Nanobody mutations against a bacterial KTSC domain-containing protein

The target was a KTSC domain-containing protein from bacteria.

Target sequence: MRFEDVYFSKEDRYSIGLETDSGRYYISIPVSNGLVDYEEYYAIDTEQYKLFLGNKSAAIPFVEACRRHEHDDLLIQKPGTNRGTPV

Starting nanobody sequence: EVQLLESGGGEVQPGGSLRLSCAASGFTFSSYDMSWYRQAPGKQREWVSVIFYDGLTFYAESVKGRFTISRDNAKNTLYLQMSSLRAEDTAVYYCAKLGDESVPNPRLYWGQGTLVTVKP

Predicted starting complex, target first:
């Protein structure tokens, strides 16, 4: 898998991009478990990708839902036993 | 079979212009989002621009205002108009067909690339 960001929001701490081996669009958020920092990648469809690239504030409710674990079914990489928390 | 063939690369002076083309076949061109990527020698591939099926466009910050992506659905052709070229734009440029996320295992398809060299 190769995750390639096309947009990064420093203020709201998320990225939008494309996983280039499969062609999957994503939003990612940084997480930490105290040992390592890493990204959680959530699959989004073409209409979400287009909407979020054109209107960054439209992404915020989705990003916050990801932080609440409300989109775990969209995770491209399943979390391990020591899952981090959003940072 | 999906086929993508890039052309229009070459040598150009700094500040110059080039127009890249990508001839597409083997799929319904007008139904898919298309993108340009580039890879400089010894560097990772990077995204340049995307044009959606409905014509909406986005650009990497490094090329905004200098590059224009466009498509001609009647000719099944993707374009990249490059202007104000700089040495850091030297790379192999790749056309990409983006996948359909509504199907299992969507796939990117890549062309073979066309070389752009910006000489001092």
């Amino acid at each position: 898998m190769r995750f390639e960001d096309v947009y990064f929001s420093k203020e709201d701490r998320y990225s939008i991009g494309l996983e280039t081996d499969s062609g999957r669009y994503y939003i990612s958020i940084p997480v930490s478990n105290g040992l390592v920092d890493y990204e959680e990648y959530y699959a989004i469809d073409t209409e979400q990708y287009k909407l979020f690239l054109g209107n960054k504030s439209a992404a915020i409710p989705f990003v916050e839902a990801c932080r609440r674990h409300e989109h775990d079914d969209l995770l491209i990489q399943k979390p391990g036993t020591n899952r981090g928390t959003p940072v | 079979e999906v086929q993508l063939l890039e052309s229009g690369g070459g040598e150009v002076q700094p500040g110059g212009s080039l127009r890249l083309s990508c001839a597409a076949s083997g799929f319904t061109f007008s139904s898919y989002d298309m993108s340009w990527y580039r890879q400089a020698p010894g560097k990772q591939r990077e995204w340049v621009s995307v044009i959606f099926y409905d014509g909406l466009t986005f650009y990497a910050e490094s090329v905004k205002g200098r590059f224009t992506i466009s498509r001609d659905n009647a000719k099944n052709t993707l374009y990249l108009q490059m202007s104000s070229l700089r040495a850091e734009d030297t790379a192999v440029y790749y056309c990409a067909k983006l996948g359909d996320e509504s199907v299992p295992n969507p796939r990117l398809y890549w062309g073979q690339g066309t070389l752009v060299t910006v000489k001092p």

All structures and binding outcomes described here were computed, and none was measured in an assay.

Trial 1. The mutation E101F, in the binder's CDR3 loop, left predicted binding about the same as in the starting design, which remained the baseline. Glu101 had only grazed target Arg24, whereas the phenylalanine lay against target Gly23, Arg24 and Tyr25. The extra contact brought no evident benefit, and the contacts alone did not explain why.

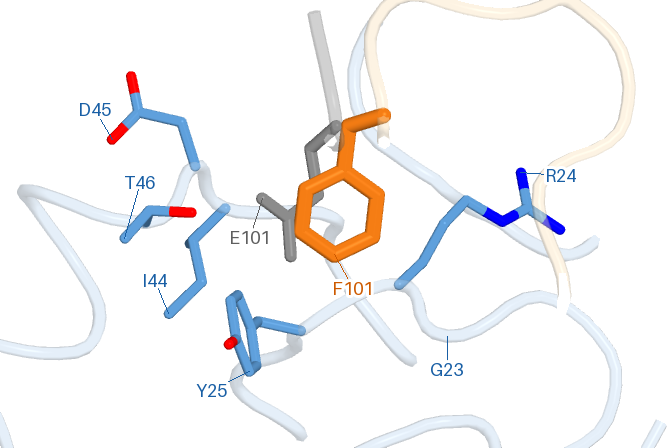
E101F near target Gly23, Arg24 and Tyr25, with the old side chain in gray, the new one in orange and target residues in blue. Dashes in these pictures mark polar contacts in a single prediction; only those that persist from model to model count as bonds in the text.

Trial 2. P106L, also in CDR3, was predicted to weaken binding greatly and was dropped. Pro106 had made only glancing contact with target Ser22 and Gly23, yet the leucine variant could not be placed on the target with confidence. Proline restricts the backbone, so a change in loop shape or a poor fit of the branched, nonpolar leucine may have been responsible.

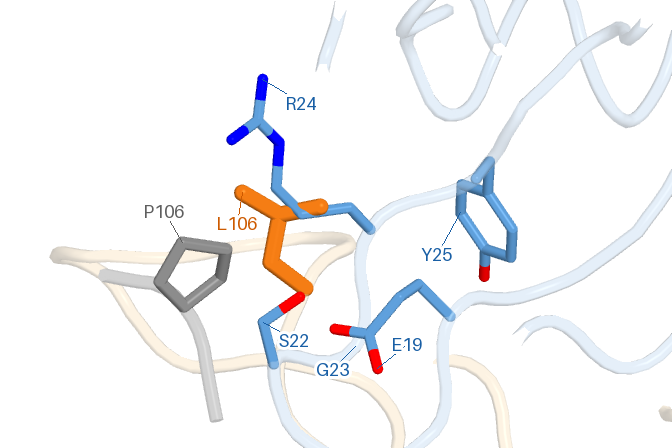
P106L overlaid on the baseline pose, near target Ser22 and Gly23.

Trial 3. With F58I in CDR2, the nanobody was far less likely to bind, by the model, and the baseline stood. Phe58 had rested on target Leu53 and Gly54, both in a helix, and no reliable complex emerged with isoleucine. Glycine leaves the helix backbone exposed, a surface that a flat ring may cover better than a shorter, branched side chain.

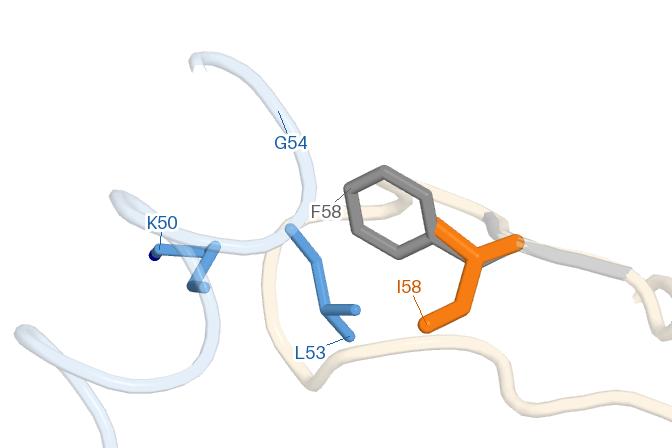
F58I overlaid on the baseline pose, beside target Lys50, Leu53 and Gly54.

Trial 4. L108V, in CDR3, was predicted to strengthen binding, and this variant became the baseline. Leu108 had lain against target Leu18, Thr20 and Gly23, while the smaller valine retained only Thr20. Elsewhere, binder Phe58 gained contact with target Lys50, binder Glu101 formed a hydrogen bond to the backbone of target Thr46, and binder Asp33 lost its hydrogen bond to target Tyr25. Shortening the side chain may have let the nanobody settle more favorably against the helical part of the site, even at the cost of local contacts.

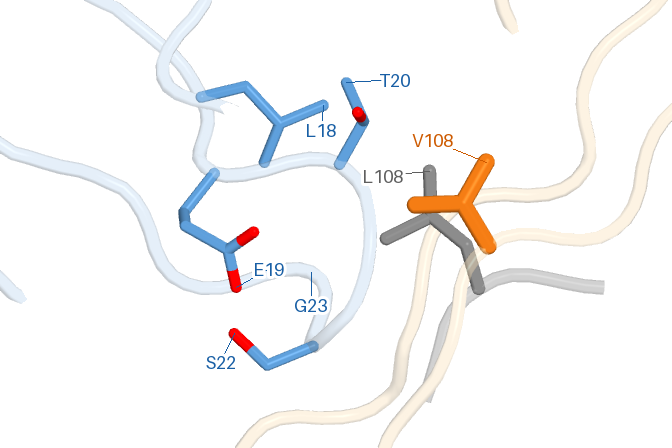
L108V beside target Leu18, Thr20 and Gly23.

Trial 5. The CDR2 mutation F52L was expected to hurt binding badly and was not kept. In the baseline, Phe52 sat against the target's helical residues Thr46, Tyr49 and Lys50. With leucine, the model found no convincing binding arrangement. Leucine is also hydrophobic, which suggested that the size or flatness of the ring mattered too.

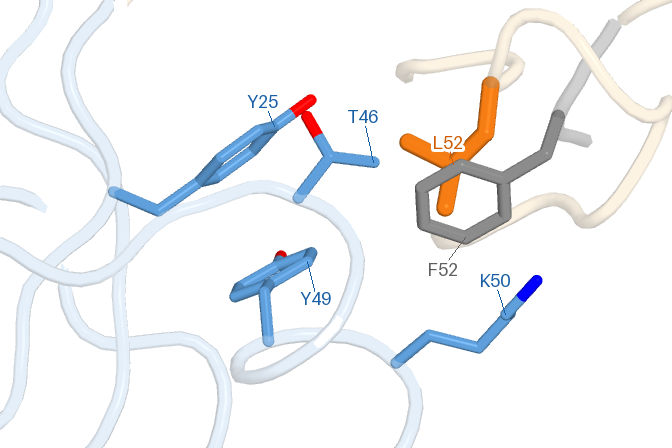
F52L among target Tyr25, Thr46, Tyr49 and Lys50.

Trial 6. F52T, at the same position, was far inferior to the baseline by the score and was set aside. The variant's placement was uncertain, so its contacts could not be read. Threonine is small and partly polar, and probably could not fill the space the ring had occupied against target Thr46, Tyr49 and Lys50.

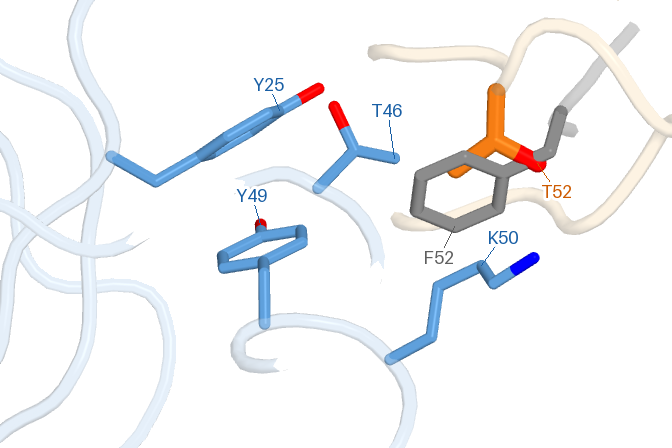
F52T with target Thr46, Tyr49 and Lys50 nearby.

Trial 7. The F52Y variant was predicted to bind much more weakly, so Phe52 stayed. Tyrosine preserves the ring that had met target Thr46, Tyr49 and Lys50 and adds only a hydroxyl, yet it gave no trustworthy complex. The hydroxyl may have lacked room, or been buried without a hydrogen-bond partner. An aromatic ring alone was apparently not enough.

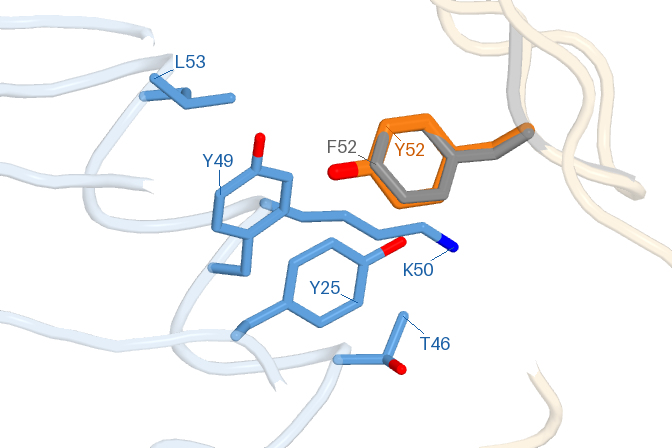
F52Y superimposed on the baseline pose, near target Tyr49, Lys50 and Leu53.

Trial 8. V108N, in CDR3, made binding far less likely, by the model, and valine was retained. Val108 had leaned on target Thr20, while the asparagine variant had no dependable position on the target. The two side chains are not far apart in size, so the likelier problem was a polar amide, which is costly to remove from water, at a spot suited to nonpolar contact.

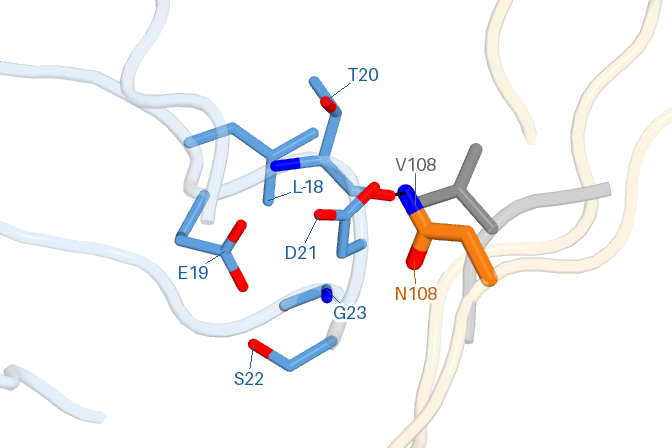
V108N beside the target stretch from Leu18 to Gly23.

Trial 9. F58M, in CDR2, was predicted to weaken binding sharply, leaving the baseline unchanged. Phe58 had spanned target Lys50, Leu53 and Gly54, and the methionine variant could not be positioned with any certainty. Methionine is long and hydrophobic, but its flexible chain was probably a poor substitute for a broad, rigid ring.

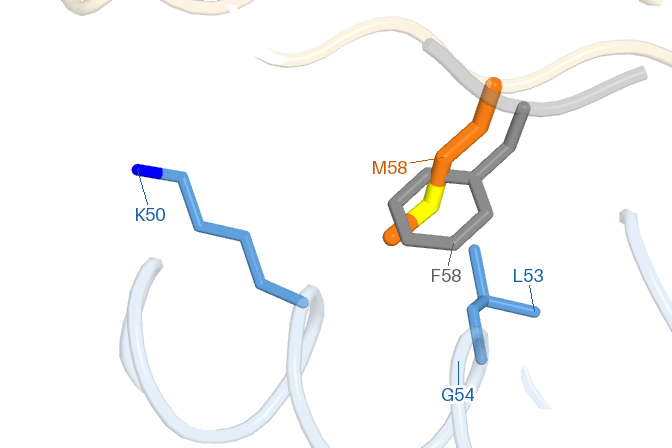
F58M next to target Lys50, Leu53 and Gly54.

Trial 10. By the score, the CDR2 mutation F52D was far inferior, and it was discarded. The ring that had sat against target Thr46, Tyr49 and Lys50 was gone, and no credible complex was predicted. Aspartate could in principle pair with that lysine, but binder Asp54 was already nearby to do so. The lost ring and the cost of burying a charge plausibly outweighed any attraction.

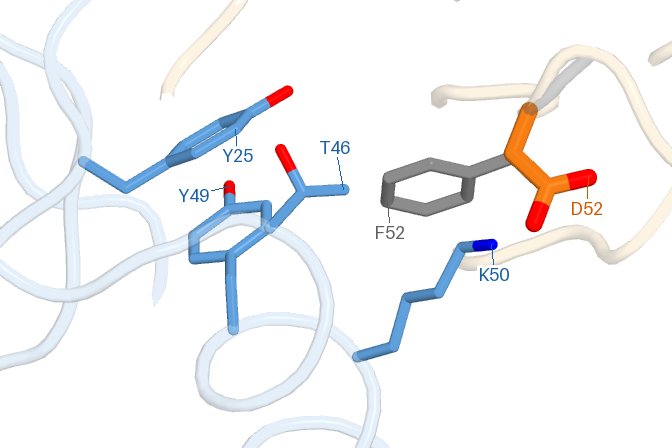
F52D superimposed on the baseline pose, near target Thr46, Tyr49 and Lys50.

Trial 11. Y32A, in CDR1, was expected to help binding and joined L108V in the baseline. Neither Tyr32 nor the alanine made consistent contact with the target, so the contacts did not account for the gain. Removing a bulky side chain might have altered how the binder's loops sat, although that was conjecture.

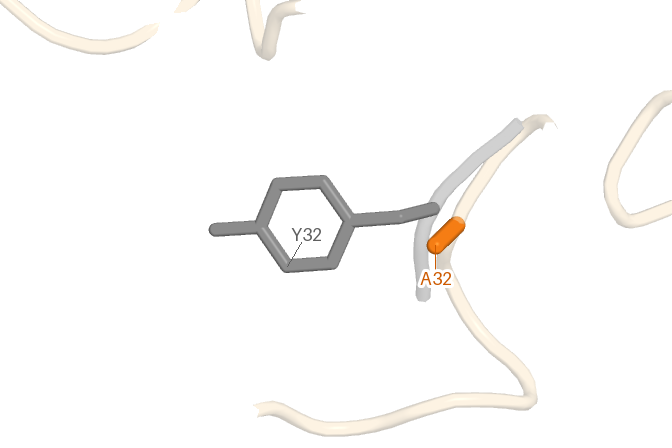
Y32A, with no target residue close enough to be drawn.

Trial 12. With P106K in CDR3, the nanobody was predicted to bind more tightly, and the mutation was carried forward. Pro106 had brushed target Asp21 and Ser22, and the lysine touched target Ser22 and Gly23 just as lightly. The clearer changes lay elsewhere: binder Val108 gained contact with target Leu18 and a backbone-to-backbone hydrogen bond with target Thr20, while binder Glu101 lost its hydrogen bonds and packing with target Thr46. The loop may have shifted to pair better with the target's backbone. Since leucine had fared poorly here, albeit on an earlier baseline, removing proline was probably not the whole reason, and a flexible, charged side chain may have suited this peripheral spot.

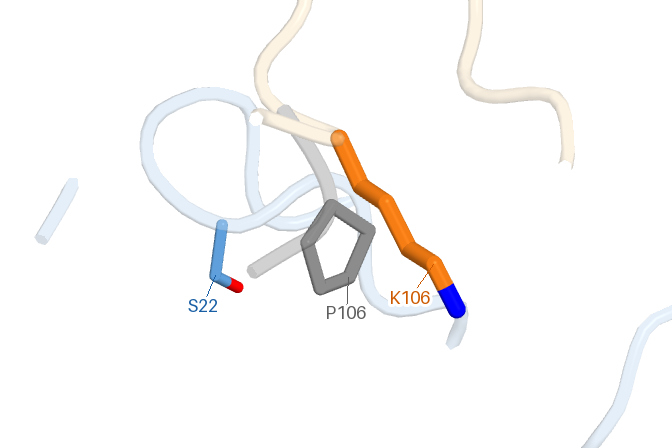
P106K near target Ser22.

Trial 13. D33Q, in CDR1, was predicted to weaken binding and was not adopted. Aspartate and glutamine both only skimmed target Tyr25 and Thr46. Binder Tyr53 gained a hydrogen bond to target Glu47, but binder Phe58 lost its contact with target Lys50. The longer, neutral side chain may have nudged the interface into a trade in which the new bond did not repay the lost packing.

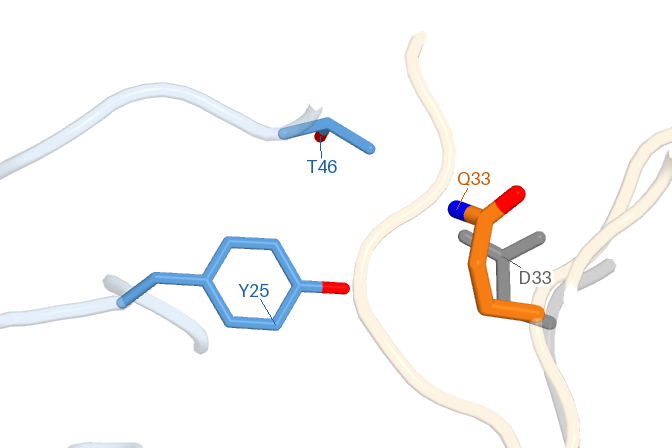
D33Q beside target Tyr25 and Thr46.

Trial 14. The CDR2 mutation F58N left the nanobody much less likely to bind, by the model, so the baseline held. Phe58 had covered target Lys50, Leu53 and Gly54, whereas the variant's binding mode was unresolved. A small polar amide presumably offered little to this largely nonpolar patch.

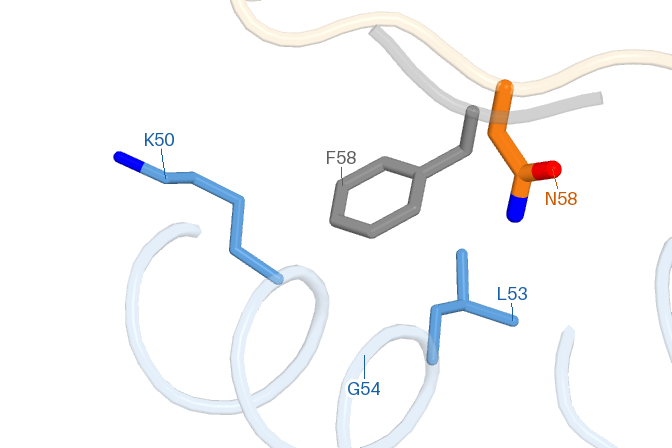
F58N facing target Lys50, Leu53 and Gly54.

Trial 15. L56Q, in CDR2, was about level with the baseline by the score, and Leu56 was kept. Both leucine and glutamine lay against target Lys50. Lysine has a hydrocarbon stem beneath its charged tip, and either side chain may have been able to rest along it, which would explain the tolerance.

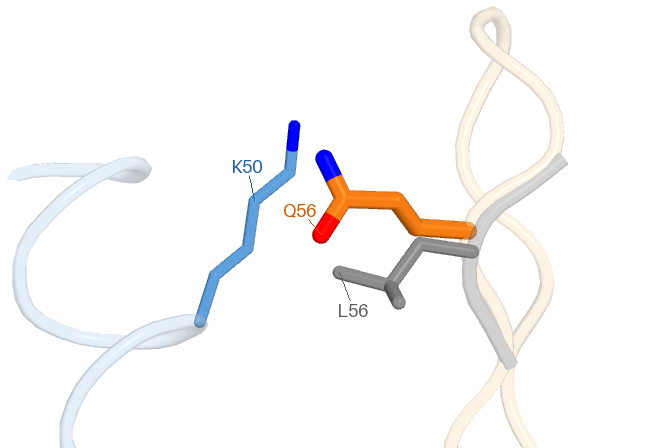
L56Q alongside target Lys50.

Trial 16. F58M, this time on the baseline carrying Y32A/P106K/L108V, was again expected to hurt binding severely and was rejected. Here its contacts could be read: methionine still met target Lys50 and Leu53, but missed Gly54, which Phe58 had covered. This fitted the idea that the ring's breadth mattered, and the mutations adopted since trial 9 had not made it dispensable.

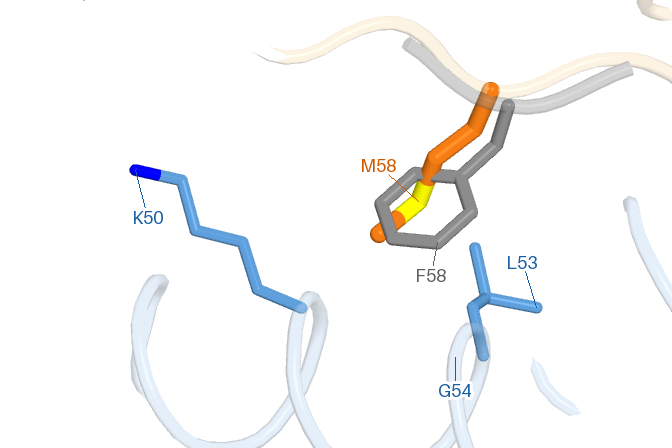
F58M with target Lys50, Leu53 and Gly54 nearby.

The best design overall carried Y32A/P106K/L108V. It was predicted to bind far more tightly than the starting design, and its interface was modelled with confidence.

Final nanobody sequence: EVQLLESGGGEVQPGGSLRLSCAASGFTFSSADMSWYRQAPGKQREWVSVIFYDGLTFYAESVKGRFTISRDNAKNTLYLQMSSLRAEDTAVYYCAKLGDESVPNKRVYWGQGTLVTVKP

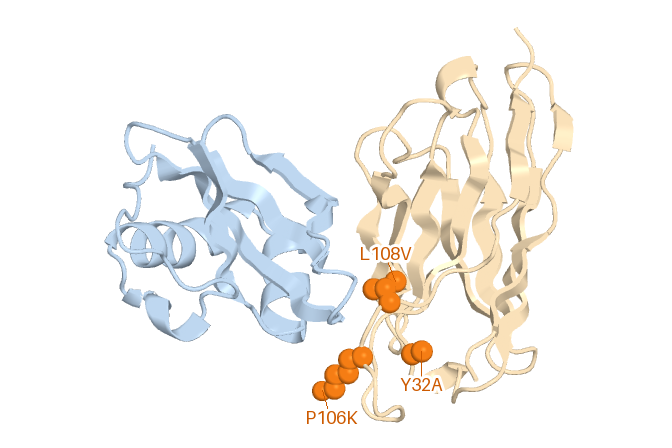
The whole final complex, with the target in pale blue, the binder in pale orange and the side chains of Y32A/P106K/L108V as orange spheres.

Against this target, the predictions most clearly favored phenylalanine at binder positions 52 and 58, both facing the helical surface. Phe52 met target Thr46, Tyr49 and Lys50, and Phe58 met target Lys50, Leu53 and Gly54. The same lysine formed a salt bridge with binder Asp54 and touched binder position 56, where leucine and glutamine served about equally.

At the patch around target Leu18 and Thr20, the predictions favored a compact nonpolar residue, valine, at binder position 108, with its backbone hydrogen-bonded to Thr20. Binder Leu98, Arg107 and Trp110 lay against target Leu18, Asp21 and Thr20, respectively. In the binder's framework, Trp47 rested on target Val6, and Arg45 formed a salt bridge with target Glu4 despite the like charge of target Arg2 nearby. These supporting residues, like Asp54, were never varied, so their importance was untested.

Away from the main contacts, the predictions favored alanine over tyrosine at binder position 32, lysine at 106 and aspartate over glutamine at 33, probably through indirect effects. They argued against leucine at 106, asparagine at 108, and every replacement tried for Phe52 or Phe58, even one as conservative as tyrosine at 52.